Designing a minibinder against a bacterial HigA antidote protein

The target is a HigA family addiction module antidote protein, the antitoxin half of a bacterial toxin-antitoxin pair.

Target sequence: MDDPITPGEVLLEEYLKPMGVSQNAMARAIGVAPGVINEIVCDRRSITLVLSIRFGAFFGQSDDFWHGLQVECDFRKLAREKKRLTDSIRPASTLGRIKDTS

The starting binder has 66 residues: DEEAEAQQFLIFLYFRLRNGFPDIAREELQEGLEIAEKFIERGDFHFQKRARKIKRYIEKRLKELA

Structure prediction before any mutation:
Amino acid sequence: MDDPITPGEVLLEEYLKPMGVSQNAMARAIGVAPGVINEIVCDRRSITLVLSIRFGAFFGQSDDFWHGLQVECDFRKLAREKKRLTDSIRPASTLGRIKDTS
Amino acid sequence: DEEAEAQQFLIFLYFRLRNGFPDIAREELQEGLEIAEKFIERGDFHFQKRARKIKRYIEKRLKELA
Repeated sequence: MDDPITPGEVLLEEYLKPMGVSQNAMARAIGVAPGVINEIVCDRRSITLVLSIRFGAFFGQSDDFWHGLQVECDFRKLAREKKRLTDSIRPASTLGRIKDTS
Repeated sequence: DEEAEAQQFLIFLYFRLRNGFPDIAREELQEGLEIAEKFIERGDFHFQKRARKIKRYIEKRLKELA
């Protein structure tokens, strides 16, 4: 069984560590408060589109790369709850067909 | 930059493979494999190591689809 990964784990293990860049150095470089990068690495803060743009500039990547990872992560985390979230929701195509037969 | 786009494709595929995303097309897996082989052949040491790791995940999923 493969362990899941978070966008923060990708950031740390696939970018910062191989490049020898500390989390604090990255925070300074992209103009965010101390601790923001650590919160992302620890999966306590989501990568917003604004952060994704800053990450893309820092790493030479597209603006939406990191936000895309976060969206995929969020969908996967919600996959097991999807049934509960949607059980009572009927497709819009059925709204005009509901008739009171009483 | 083509190299940056190829790296992004490979990392995004790796992320989905690691997280058990079920609907990855065979064509995407095959494209990822070709990209990984390219980095294994001529990438920097760190990119080669990453590409070998990701290649293993791609091959595992391809076998599951076979």

The site spans the target's N-terminal loop (M1 to T6), a helical stretch from P7 to M19, and the region from F59 to R76. The binder meets it mainly with helix 1, with help from helix 3 and the loop before it. All structures and binding effects here come from computation, not measurement.

Each mutant is built on the current lead, initially the starting design, and compared with it. Replacements are always in the binder.

Problem: Binder I11, in helix 1, rests against target E14 and F65. Is I11N predicted to help or hurt?

Solution: It hurts badly. The mutant cannot be placed on the target with any confidence. A polar amide is probably a poor partner for the ring of target F65.

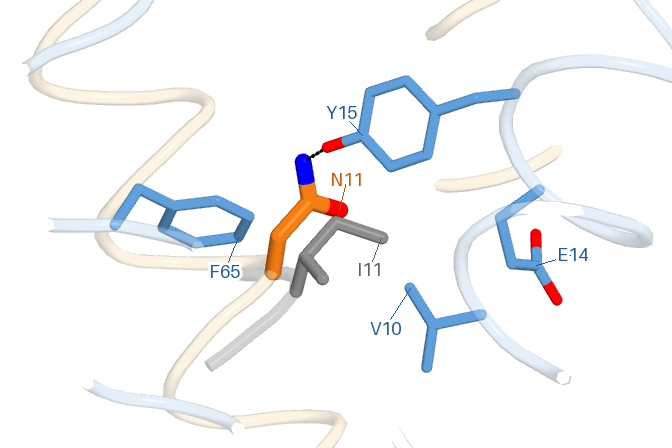
I11N near target V10, E14, Y15 and F65, with the old side chain gray, the new one orange and target residues blue. Each close-up shows one of several predicted models, with close polar atoms joined by dashes; only those that persist from model to model count as bonds in the text.

Problem: Binder F12, in helix 1, lies against target F65, G68, L69 and E72. What is the expected binding outcome of F12Y?

Solution: Probably unchanged binding. Tyrosine keeps target L69 and adds a hydrogen bond to E72, but leaves F65 and G68. The gain and losses may cancel.

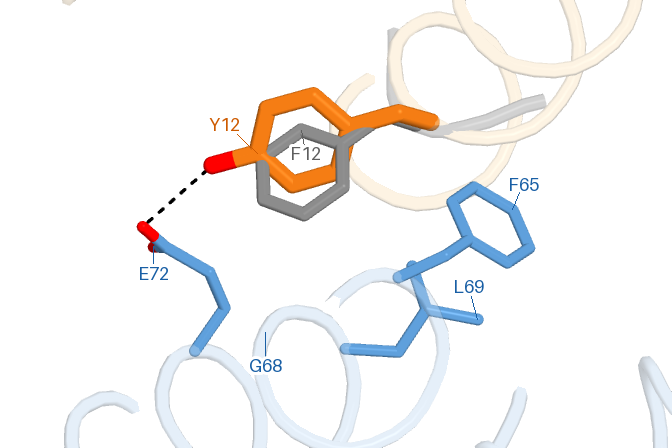
F12Y with target F65, G68, L69 and E72.

Problem: Binder Q7, in helix 1, has no lasting contact with the target. Could Q7Y give a tighter predicted hold?

Solution: Yes, a tighter hold, and this mutant becomes the current lead. Tyrosine hydrogen-bonds to the backbone of target E14 and leans on target Y15, while binder F47 gains contact with target P18. A long, hydroxyl-tipped ring seems to reach partners that glutamine did not.

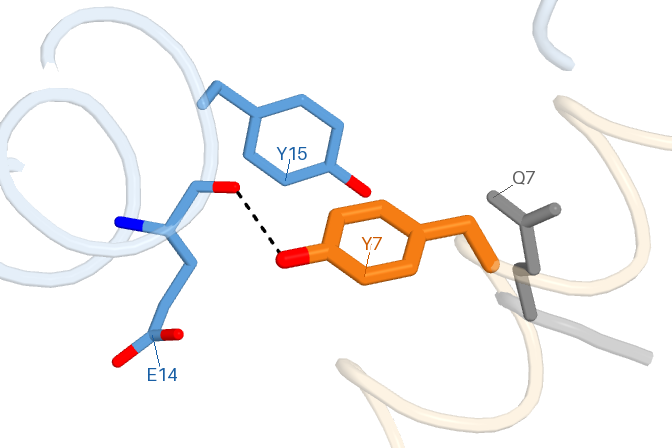
Q7Y with target E14 and Y15.

Problem: Binder I11 now touches target E14, Y15 and F65. What is the predicted effect of I11V on binding?

Solution: Positive, so V11 joins Y7 in the current lead. Valine keeps the same partners, and binder N19 gains a hydrogen bond to target R76. The contacts do not fully explain the gain, but a smaller side chain may fit better provided that, unlike asparagine, it is nonpolar.

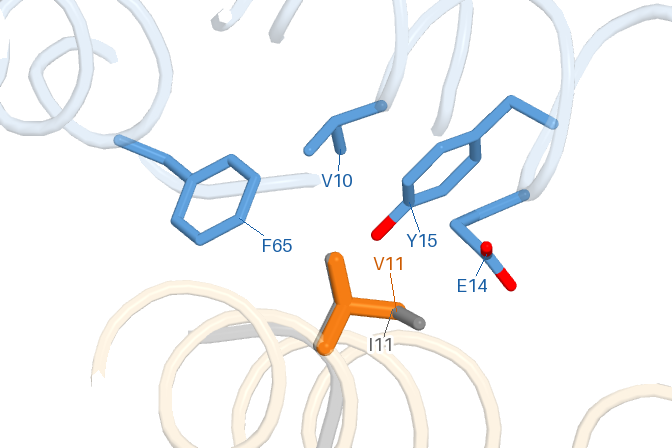
I11V with target V10, E14, Y15 and F65.

Problem: Binder F47, in the loop before helix 3, covers target P18 and M19. Is the F47Q prediction better, worse or a tie?

Solution: Much worse. Glutamine holds neither residue, and binder Y7 also loses target E14 and Y15. The ring probably anchors this edge of the interface on a greasy patch ill suited to an amide.

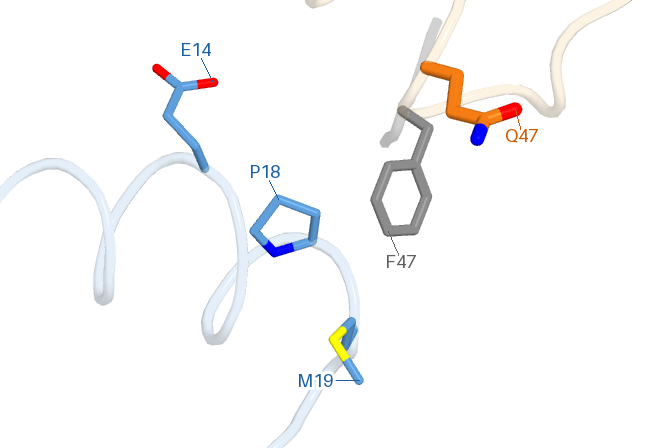
F47Q with target E14, P18 and M19.

Problem: Binder Q8, in helix 1, touches target F65 and hydrogen-bonds to the side chain and backbone of target S62. Should we expect Q8E to help or hurt?

Solution: Neither, so Q8 stays. Glutamate preserves these contacts, probably because it has the same reach and also accepts hydrogen bonds.

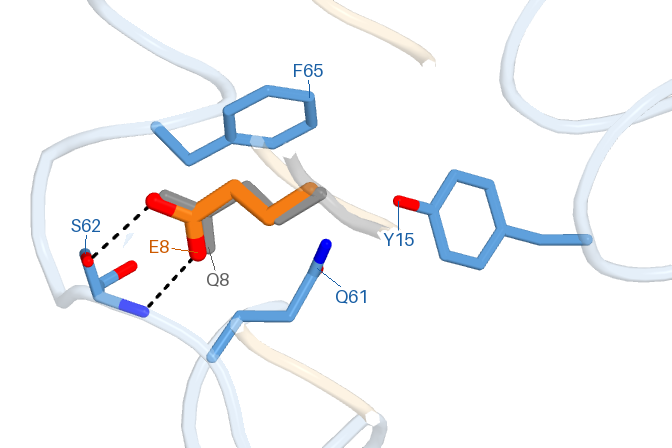
Q8E with target Y15, Q61, S62 and F65.

Problem: Binder R56, in helix 3, does not engage the target. What binding outcome is expected from R56K?

Solution: Probably no change. Lysine keeps the positive charge and likewise finds no partner on the target.

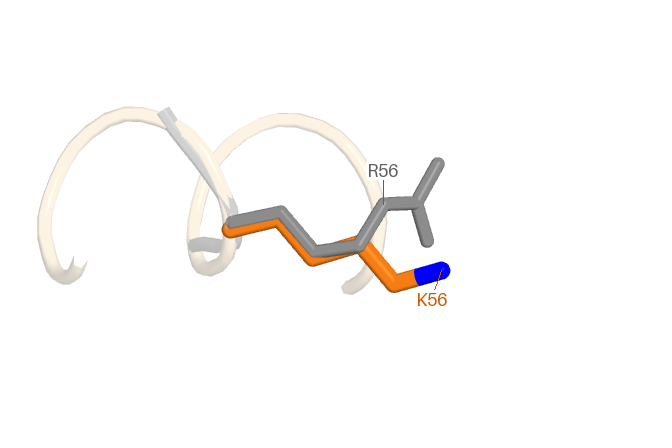
R56K, with no target residue close enough to be drawn.

Problem: In the current lead, binder F12 touches target L69, loop residue H46 touches target P18, and R52 in helix 3 has no target partner. Could F12K+H46P+R52K tighten the modelled hold?

Solution: No, the hold stays similar, and the set is not kept. K12 lies against target F65, P46 only grazes target P18, and K52 remains unengaged. Individual effects could be small or could offset each other.

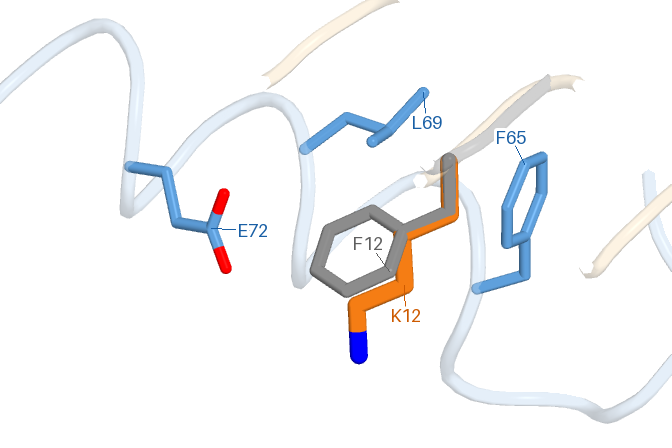
F12K with target F65, L69 and E72.

Problem: Along helix 1, binder Y7 engages target E14 and Y15, binder Q8 holds target S62 and F65, and binder Y14 touches target I5 and E14. What is the predicted effect of Y7D+Q8H+Y14D?

Solution: Strongly negative, with no reliable bound arrangement. Trading two rings for acids near target E14 could both remove packing and add repulsion, though no single replacement can be blamed.

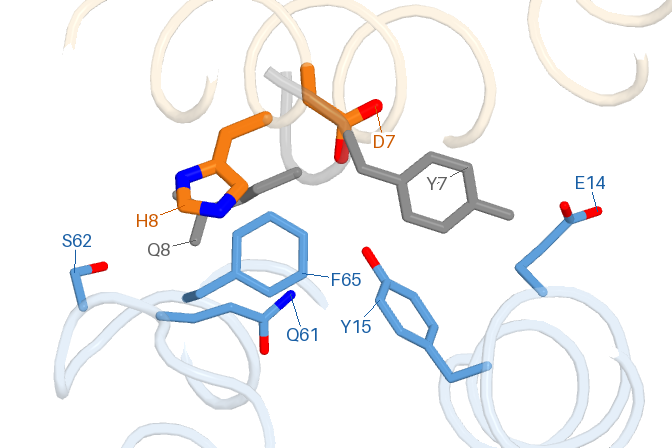
Y7D and Q8H with target E14, Y15, Q61, S62 and F65.

Problem: Binder F15, in helix 1, sits against target I5, L69 and E72. Would you tag predicted binding for F15M as better, worse or a tie?

Solution: Worse, by a wide margin. Methionine keeps target I5 and L69 but loses E72, and binder Q8 and N19 lose hydrogen bonds to target S62 and R76, respectively. A broad, rigid ring probably fills this spot in a way a flexible chain cannot.

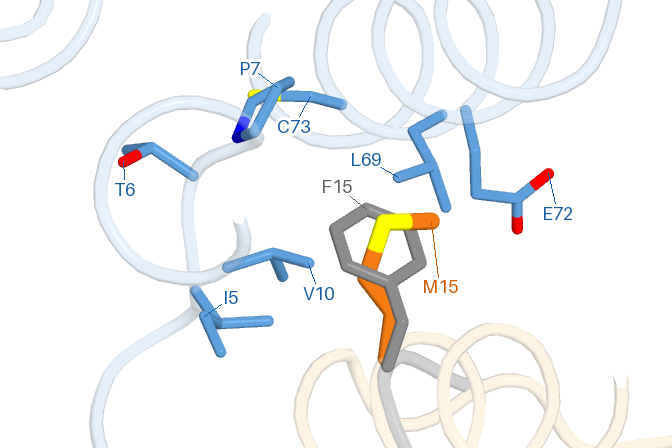
F15M with target I5, T6, P7, V10, L69, E72 and C73.

Problem: Binder F21, in the loop after helix 1, touches target E72 and R76. Does F21Y help or hurt predicted binding?

Solution: Neither, and F21 stays. Tyrosine hydrogen-bonds to target E72 and still meets R76, while binder N19 loses its bond to R76. An exposed hydrogen bond may gain little over bonding with water.

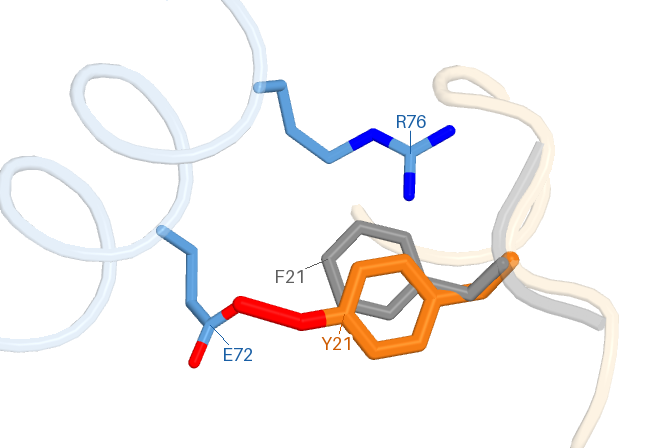
F21Y with target E72 and R76.

Problem: Binder E5 in helix 1 and E28 in helix 2 have no stable target partners, while H46 touches target P18. What outcome is expected from E5L+E28D+H46P?

Solution: Probably improved binding, and all three enter the current lead. L5 settles against target Q61, and binder A4 now meets target G60. D28 stays unengaged and P46 only brushes target P18. Extra packing at the start of helix 1 is a plausible cause, but none of these replacements is tested alone.

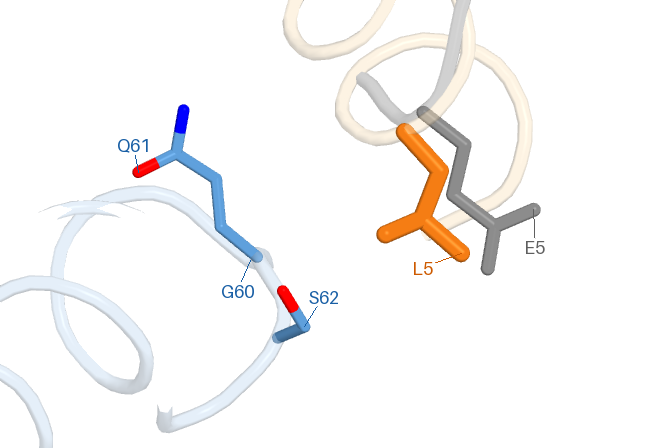
E5L with target G60, Q61 and S62.

Problem: Binder Y7 hydrogen-bonds to the backbone of target E14 and rests on target Y15. Could Y7L give a tighter predicted hold?

Solution: No, a far looser one. Leucine cannot make that hydrogen bond and hardly reaches target Y15, and binder F47 loses target M19. Binder R50 and K53 gain polar contacts with target E14, apparently too little to compensate. Hydrophobicity alone seems insufficient here.

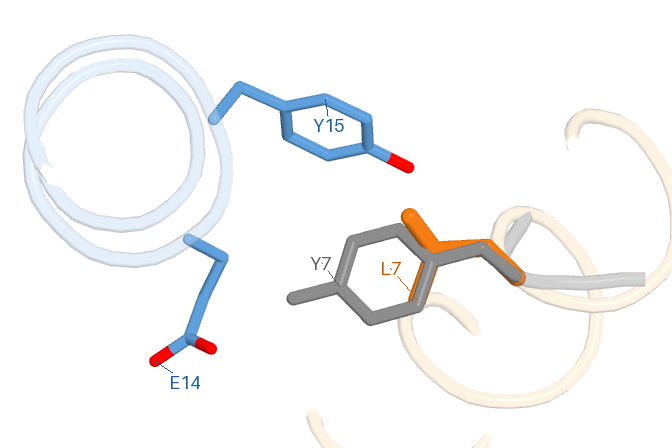
Y7L with target E14 and Y15.

Problem: Binder E2, at the start of helix 1, makes no persistent target contact. What is the modelled effect of E2P?

Solution: Neutral, so E2 stays. Proline is also unengaged, and a helix's first turn usually tolerates it.

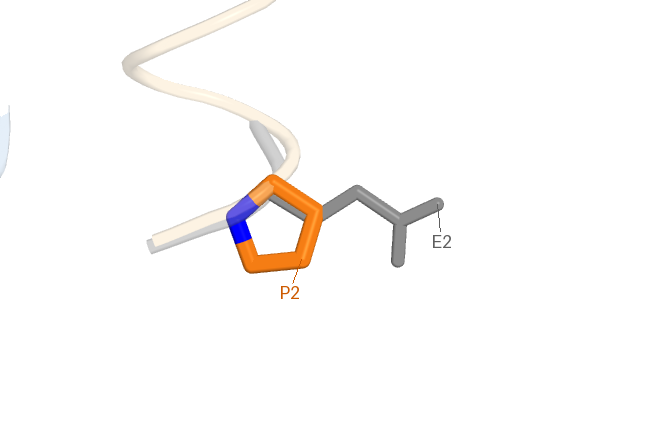
E2P, with no target residue near enough to show.

Problem: Binder F12 now touches target F65, L69 and E72, R16 in helix 1 forms a salt bridge with target E72, and loop residue G43 has no target partner. Is F12K+R16Q+G43P predicted to be better, worse or a tie?

Solution: A tie, leaving the current lead unchanged. K12 keeps only target F65, and neither Q16 nor P43 engages the target. The salt bridge appears dispensable, at least in this combination.

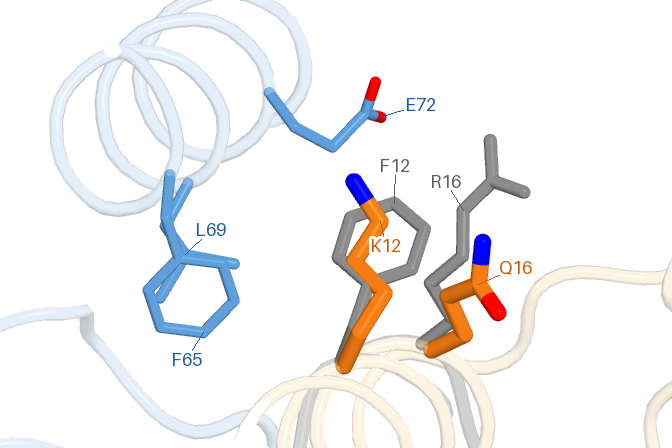
F12K and R16Q with target F65, L69 and E72.

Problem: With binder F12 still against target F65, L69 and E72, is F12K alone predicted to help or hurt?

Solution: Neither, and F12 stays. Lysine merely skims those residues, suggesting that the ring contributes less than its contacts imply.

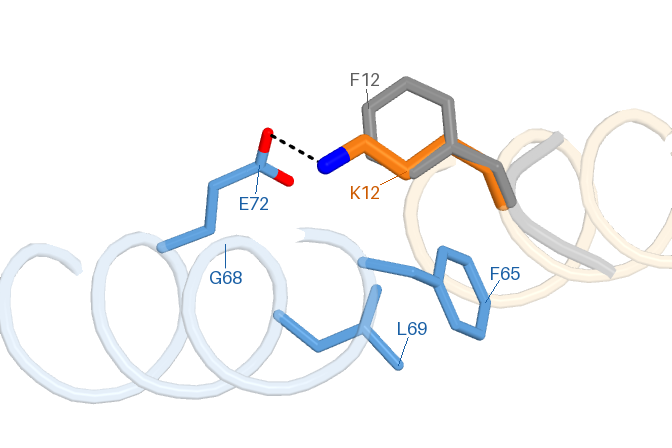
F12K with target F65, G68, L69 and E72.

The best design overall carries E5L+Q7Y+I11V+E28D+H46P. It is predicted to bind far better than the start, and its interface is modelled with confidence.

Final sequence: DEEALAYQFLVFLYFRLRNGFPDIAREDLQEGLEIAEKFIERGDFPFQKRARKIKRYIEKRLKELA

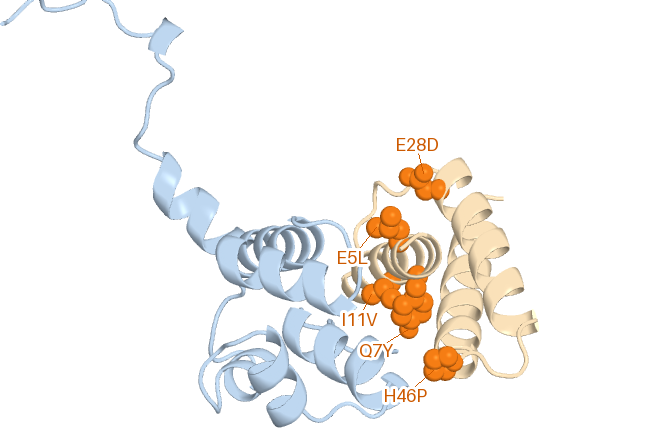
The final complex, with the target pale blue, the binder pale orange and side chains that differ from the start as orange spheres.

So what does this target want? The predictions favor tyrosine at binder position 7 to reach target Y15 and the E14 backbone, a small nonpolar valine at 11 against target Y15 and F65, and phenylalanine at both 15, against target I5 and L69, and 47, over target P18 and M19. Glutamine or glutamate at 8 supplies hydrogen bonds to target S62. Leucine at 5 is favored only as part of its trio.

Binder R18 and N19 bond to the backbone of the target's N-terminal loop, and R50 pairs with target E14, though none is varied here. Binder positions 2, 12, 21 and 56 tolerate the replacements tried. The predictions argue against a polar amide at 11 or 47, leucine at 7, methionine at 15, and the combination Y7D+Q8H+Y14D.